A two-helix minibinder against a bacterial DUF86 domain-containing protein

The binder covered a mostly helical face of a bacterial DUF86 domain-containing protein, where exposed leucine, isoleucine and tyrosine side chains lay among charged ones. All structures and outcomes here were computed, and none was checked by experiment.

Target sequence: MQNSDRVSKGIADILDAQAEMRNILSVGKEAFLSDRKNSLAVKYLLIEAVEAIADVCQHLLAKTKGVACSGYVDCIVKAGANGIIRPELANKLRKLADLRNSLIHRYWIINDEELFAQCGNNMGDFSDFVRQIGKV

Starting binder, 65 residues: HEYDRLLERFARLLREYFALMAEVEEEEDAAESEEEREEIEEESREARRKFLRQMREVLRELQQV

The predicted pose of the binder on its target:
Amino acid sequence: MQNSDRVSKGIADILDAQAEMRNILSVGKEAFLSDRKNSLAVKYLLIEAVEAIADVCQHLLAKTKGVACSGYVDCIVKAGANGIIRPELANKLRKLADLRNSLIHRYWIINDEELFAQCGNNMGDFSDFVRQIGKV
Amino acid sequence: HEYDRLLERFARLLREYFALMAEVEEEEDAAESEEEREEIEEESREARRKFLRQMREVLRELQQV
């Protein structure tokens, strides 16, 4: 019972983060780069979305497969390996989790132009994740 | 300079979150048992949620400026 609340909360967080990122990016690259709050907000939203995705993966792996995972990348990789999401999506989300980890450890790896491009390219992956886990 | 103040606060919260996660990973690397790693992960989860809530609130304020 509390477990379904955890998945529902995660889904809401993922979709809210997606919607807000879409709004911020919708102004276009030049406008995005001209306002410093945009990159900070997108970095925060990326972190929120990846944490929510990993938390949902961890919960579903435990409840439906009896599989444990630890850390963002591990939970996403195992979700793909165990059929919670398709392997293609797992690979895209794994790269997004790597991006999130780079923000924590190696700040110079990504700049605002790269952030804009990466989040734009992966915009559909957030709702795709929600759609795929709804079939599990 | 409400925009600048809020932007500074948001940036500071984000940096503090990054510092928390780096510290958590360091503690997990030093852990001697799976049980200890699970405890570190569980304790960090509440702190991470607290930071994310604070950043969400500041972001809402930034968007209204």

Each trial was compared with the baseline, the best design up to that point.

Trial 1 was E25Q+L62R. Binder Glu25, on the first helix, had hydrogen-bonded to target His105, and Leu62, on the second, had rested against target Lys37. The result was a large predicted loss, with no reliable binding arrangement. An arginine beside Lys37 may have been repelled, but the two substitutions could not be separated.

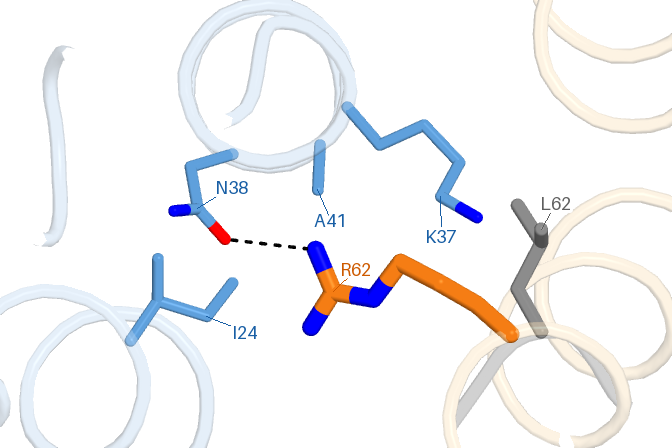
L62R near target Lys37 and Ala41, with the old side chain gray, the new one orange and target residues blue. Each close-up shows one of several predicted models, with close polar atoms joined by dashes; a bond that most other predictions lack is treated as absent in the text.

In trial 2, L7W replaced a first-helix leucine that lay against target Arg36, Lys37 and Leu40. This also gave a large predicted loss. The binder could not be placed with confidence, perhaps because tryptophan was too bulky for the space.

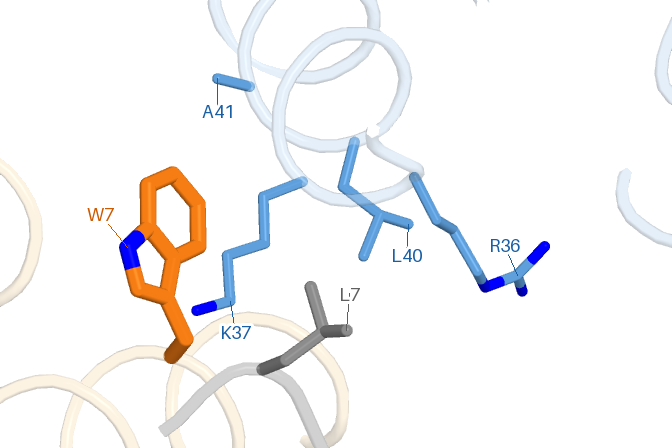
L7W beside target Arg36, Lys37 and Leu40.

Trial 3, F10H, changed the first-helix ring that sat on target Leu40, Ala41 and Tyr44. A large predicted loss followed, again without a dependable model of the complex. Histidine is smaller and more polar than phenylalanine, and probably suited this hydrophobic patch poorly.

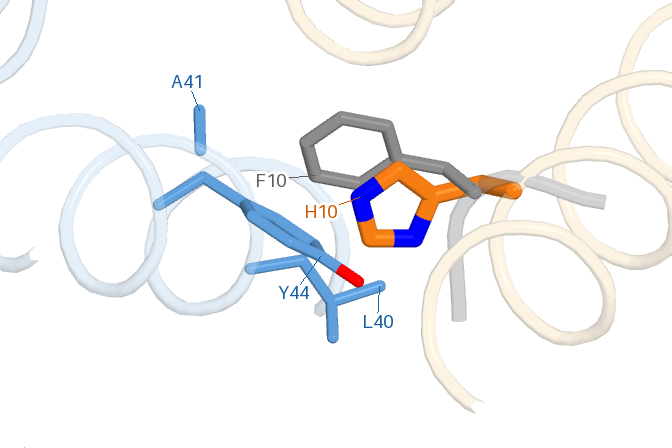
F10H with target Leu40, Ala41 and Tyr44.

Trial 4 combined E38Q+R56K on the second helix. Binder Glu38 had no consistent partner, while Arg56 formed salt bridges with target Asp13 and Glu48 but lay near the like-charged Lys9. The pair produced a large predicted gain and became the baseline. Gln38 only grazed target Gln58, Ala68 and Cys69, and Lys56 only grazed target Tyr44. Binder Glu34 now met target Ala68 and Cys69, hydrogen-bonding to the latter's backbone. Better seating against that loop, or relief of the repulsion from Lys9, may have outweighed the lost salt bridges.

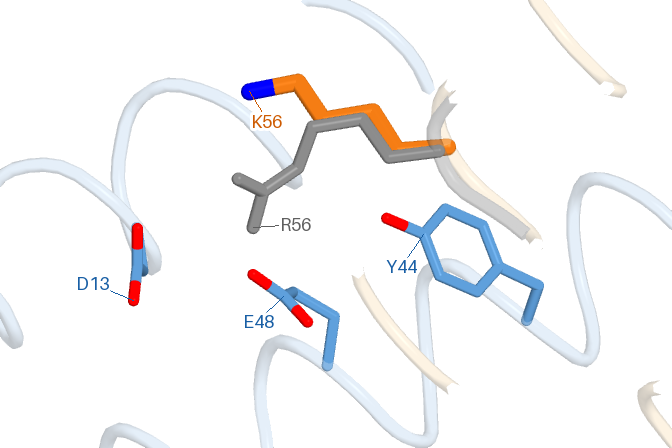
R56K near target Asp13, Tyr44 and Glu48.

Trial 5 made Q63N near the binder's C-terminus, where glutamine hydrogen-bonded to target Glu20. It was a predicted gain and was carried forward. Asn63 bonded to both Glu20 and target Lys37, suggesting that the shorter amide fitted well between them. Binder Tyr3 and Glu34 lost their hydrogen bonds to the target backbone, and Glu34 left target Ala68.

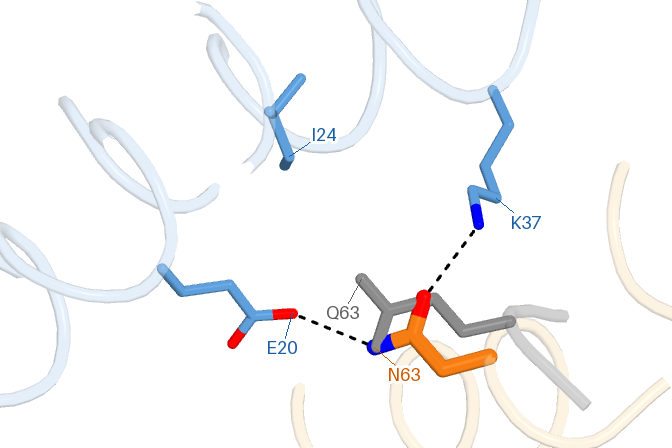
Q63N with target Glu20, Ile24 and Lys37.

Trial 6 was A11E+F18W+M21L, all on the first helix. Ala11 had touched target Leu40, Phe18 had covered target Ile47, Leu103 and Ile104, and Met21 had reached target Tyr72 and Ile104. Together they brought a large predicted loss. Glu11 added a salt bridge to target Arg36 and Trp18 extended to target Lys43, while Leu21 kept only Ile104. The contacts did not explain the decline, though the larger ring may have crowded its site.

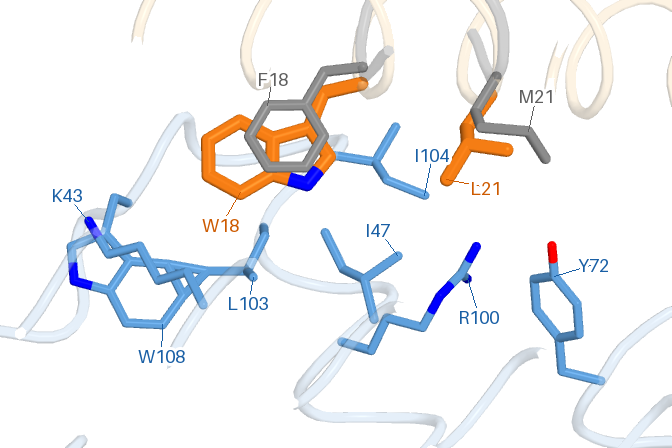
F18W+M21L among target Lys43, Ile47, Tyr72, Leu103 and Ile104.

In trial 7, E34D shortened a second-helix acid that by then hydrogen-bonded to target Ser70 and lay near target Asp74. The prediction was essentially unchanged, and the baseline stayed. Asp34 paired with target Lys78 while binder Arg37 took over the bond to Ser70, apparently an even exchange.

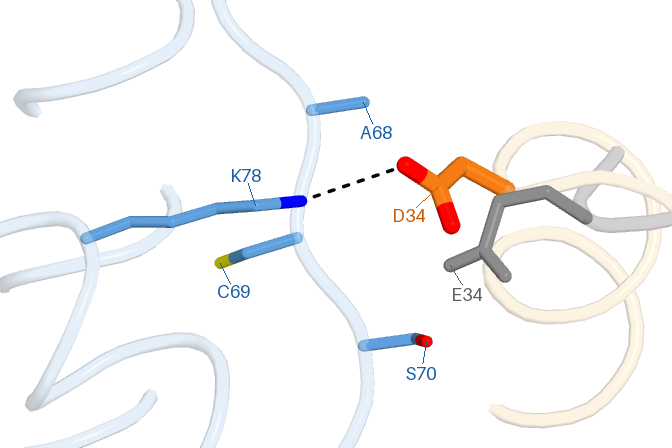
E34D near target Ser70 and Lys78.

Trial 8 tested Y3K+F10M+M21A. Binder Tyr3 had hydrogen-bonded to target Asp35 and leaned on target Lys37, Phe10 occupied the target's Leu40, Ala41 and Tyr44 patch, and Met21 spanned target Tyr72 and Ile104. The outcome was a large predicted loss. Lys3 made a salt bridge with Asp35, but Met10 lost Ala41 and Ala21 lost Tyr72. Thinner hydrophobic coverage was a plausible cause.

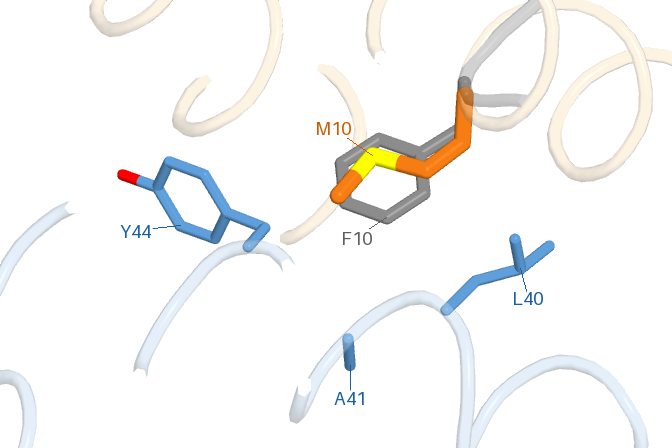
F10M against target Leu40, Ala41 and Tyr44.

Trial 9, Y3K+L52I, paired the replacement of Tyr3, next to target Asp35 and Lys37, with that of a second-helix leucine lying on target Tyr44 and Glu51. A large loss was predicted. Lys3 again paired with Asp35, and Ile52 kept Tyr44 but traded Glu51 for target Glu48, which also gained a salt bridge from binder Lys56. Isoleucine branches close to the backbone and may have fitted this helical position less well.

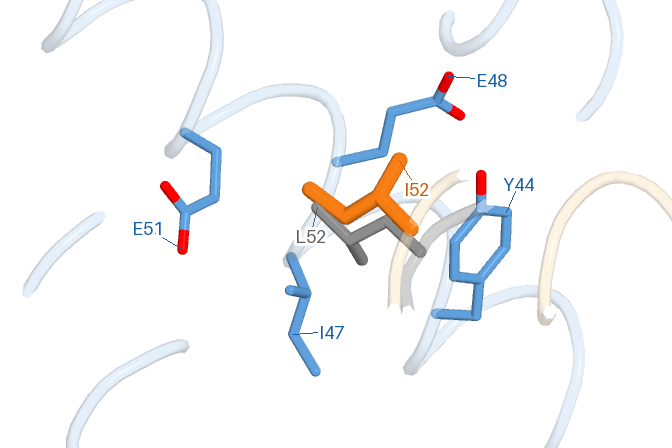
L52I with target Tyr44, Glu48 and Glu51.

Trial 10 joined Y3K+M21A+E34D. Tyr3 had contacted target Asp35 and Lys37, Met21 target Tyr72 and Ile104, and Glu34 target Ser70, close to Asp74. This set gave a predicted gain and became the baseline. Lys3 paired with Asp35, Ala21 retained Ile104, and Asp34 only brushed Ser70. Binder Tyr17 also settled against target Glu51, and binder Arg49 paired with target Asp13. The added salt bridges may have helped, though no single substitution could be credited. Since Y3K and M21A were tolerated here, F10M and L52I became the likelier causes of the preceding two losses.

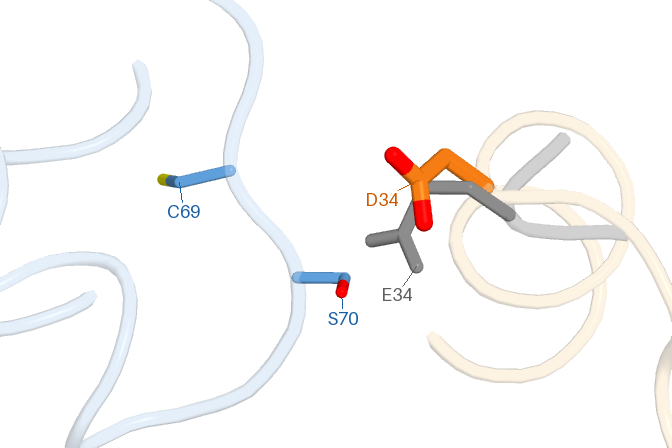
E34D beside target Cys69 and Ser70.

Trial 11 was E8D+F10M+L52I. Binder Glu8 had just reached target Arg36, Phe10 lay on target Leu40, Ala41 and Tyr44, and Leu52 now met Tyr44 and target Ile47. The combination registered a predicted loss. Asp8 formed a salt bridge with Arg36, but Met10 left Tyr44 and Ile52 exchanged Ile47 for target Glu48. The binder shifted, losing the hydrogen bond from its Tyr17 to target Arg100 and salt bridges to target Arg6 and Asp55. Altered packing around Tyr44 may have driven the move.

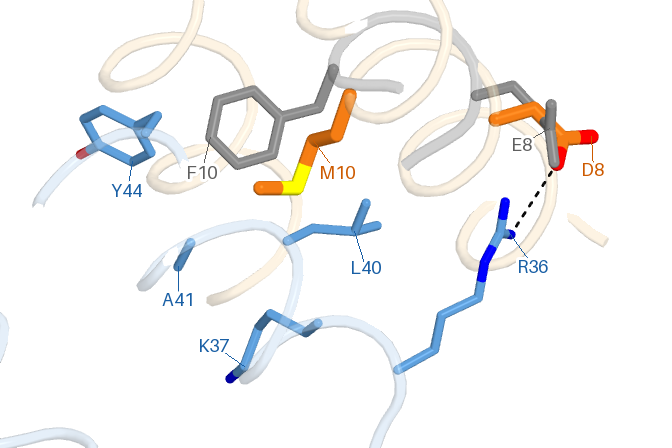
F10M+E8D near target Arg36, Leu40, Ala41 and Tyr44.

In trial 12, F10M+F18M removed the ring on target Leu40, Ala41 and Tyr44 and the ring on target Ile47, Leu103, Ile104 and Tyr107. The predicted loss was large. Met10 no longer reached Tyr44, Met18 kept only Leu103 and Ile104, and binder Tyr17 again lost its bond to target Arg100. Flexible methionines probably could not replace the broad, rigid aromatic faces.

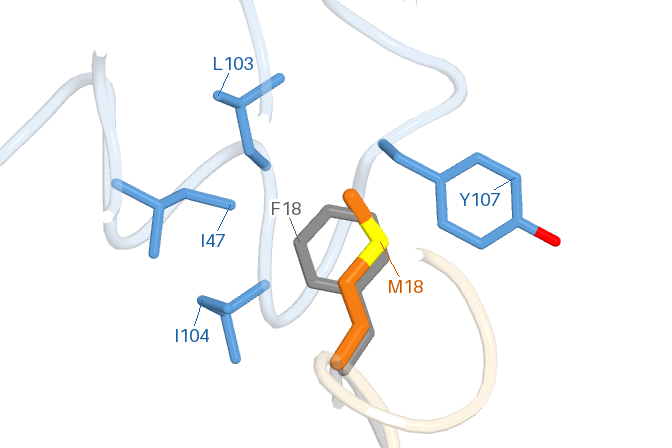
F18M with target Ile47, Leu103, Ile104 and Tyr107.

Trial 13, E42M+L59Q, changed the second helix, where Glu42 formed a salt bridge with target Arg6 and Leu59 lay against target Glu20, Ala41 and Tyr44. It ended in a large predicted loss. Met42 found no lasting partner. Gln59 stayed on Ala41 and Tyr44 and hydrogen-bonded to Glu20, while binder Asn63 lost its bond to target Lys37. Either the missing salt bridge or a polar group on the hydrophobic patch could have been responsible.

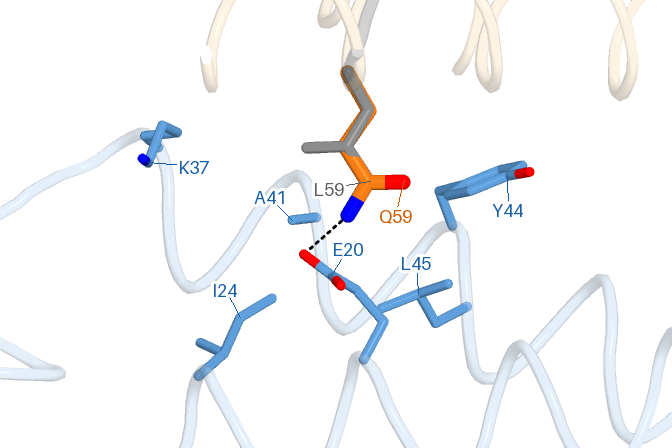
L59Q among target Glu20, Lys37, Ala41 and Tyr44.

Trial 14 made A11M+E41N+R45Y. Binder Ala11 had touched target Leu40, Glu41 had skimmed target Tyr72, and Arg45 had paired with target Asp55 while pressing against the like-charged target Arg6. The prediction held about level, so the baseline was kept. Met11 and Asn41 had the same partners as before, and Tyr45 lay on Arg6. Losing an attraction and a repulsion together may have balanced out.

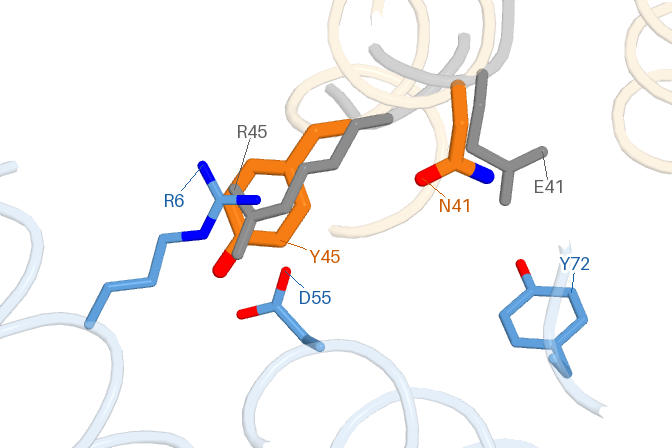
R45Y+E41N near target Arg6, Asp55 and Tyr72.

Trial 15 was Y17K. This first-helix tyrosine lay on target Ile47 and Glu51 and hydrogen-bonded to Glu51 and target Arg100. Replacing it caused a large predicted loss and left the binder's placement uncertain. Lysine could in principle pair with Glu51, but it lacked the ring and would have brought positive charge near Arg100.

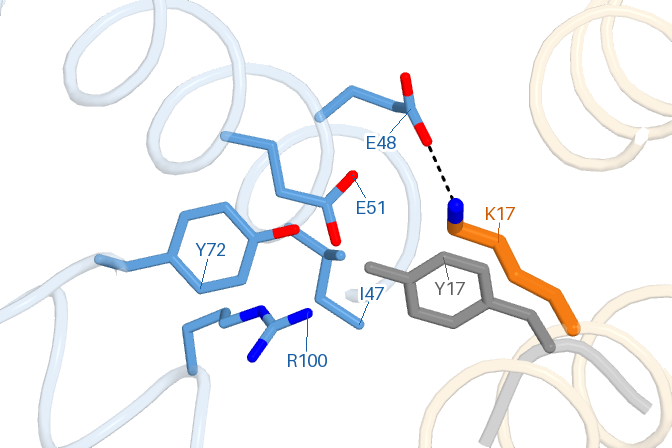
Y17K with target Ile47, Glu51 and Arg100.

Trial 16 combined L14V+F18K+R37K. Binder Leu14 had rested on target Leu40, Phe18 on target Ile47, Leu103, Ile104 and Tyr107, and Arg37 on target Ser70. A large predicted loss resulted, with no trustworthy bound structure. Putting a charge into the hydrophobic site of Phe18 seemed the likeliest cause, although it was not tested alone.

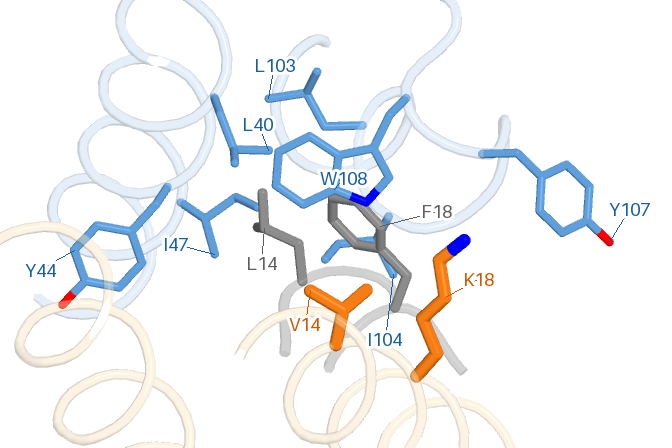
F18K+L14V near target Leu40, Ile47, Leu103, Ile104 and Tyr107.

Trial 17 was L7E+A22R+E41N. Binder Leu7 then touched target Lys37, while Ala22 and Glu41 made only glancing contact with target Ile104 and Tyr72, respectively. The set yielded a predicted gain and was kept. Glu7 lay along target Arg36 and Leu40 and hydrogen-bonded to the backbone of Lys37, despite the nearby target Asp35. Arg22 bonded to the backbone of Ile104, binder Tyr17 gained contact with Ile104, and Asn41 remained marginal. The new backbone bonds plausibly secured both ends of the first helix's contact surface.

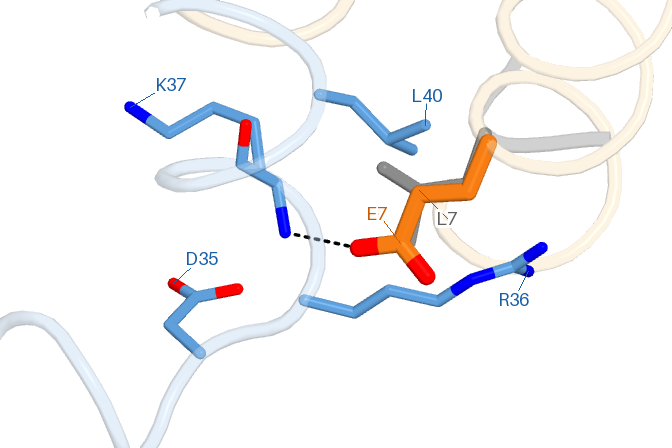
L7E beside target Asp35, Arg36, Lys37 and Leu40.

That design was the best overall, a large predicted gain over the start with a confidently modelled interface. It carried Y3K+L7E+M21A+A22R+E34D+E38Q+E41N+R56K+Q63N.

Final binder: HEKDRLEERFARLLREYFALAREVEEEEDAAESDEERQEINEESREARRKFLRQMKEVLRELNQV

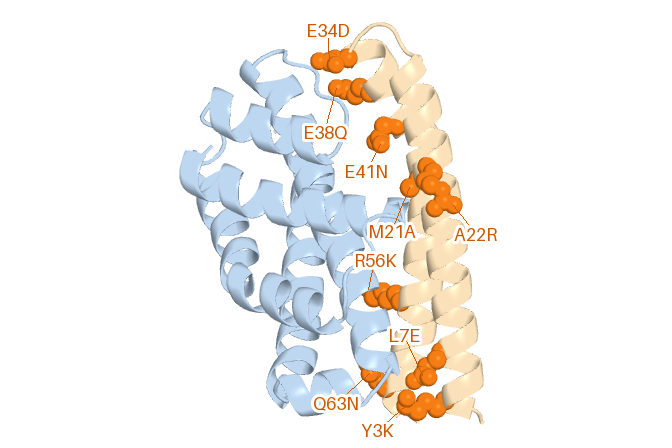
The final complex, with the target pale blue, the binder pale orange and side chains that differ from the start as orange spheres.

The predictions favored keeping the aromatic core: binder Phe10 on target Leu40, Ala41 and Tyr44, Phe18 on target Ile47, Leu103 and Ile104, and Tyr17 linking target Glu51 and Arg100. Binder Leu14, Leu52, Met55 and Leu59 completed the hydrophobic cover over Leu40 and Tyr44. Every design that replaced Phe10, Tyr17, Phe18, Leu52 or Leu59 fared worse, though only positions 10 and 17 were changed alone.

Around that core, the predictions favored polar side chains with partners in reach. The clearest was binder Asn63 between target Glu20 and Lys37. With only joint evidence, they also favored binder Lys3 by target Asp35, Glu7 and Arg22 bonding to the target backbone, and Gln38 with Lys56 on the second helix. They argued against tryptophan at binder position 7, histidine or methionine at 10, lysine at 17, and giving up hydrophobic packing for an extra polar contact.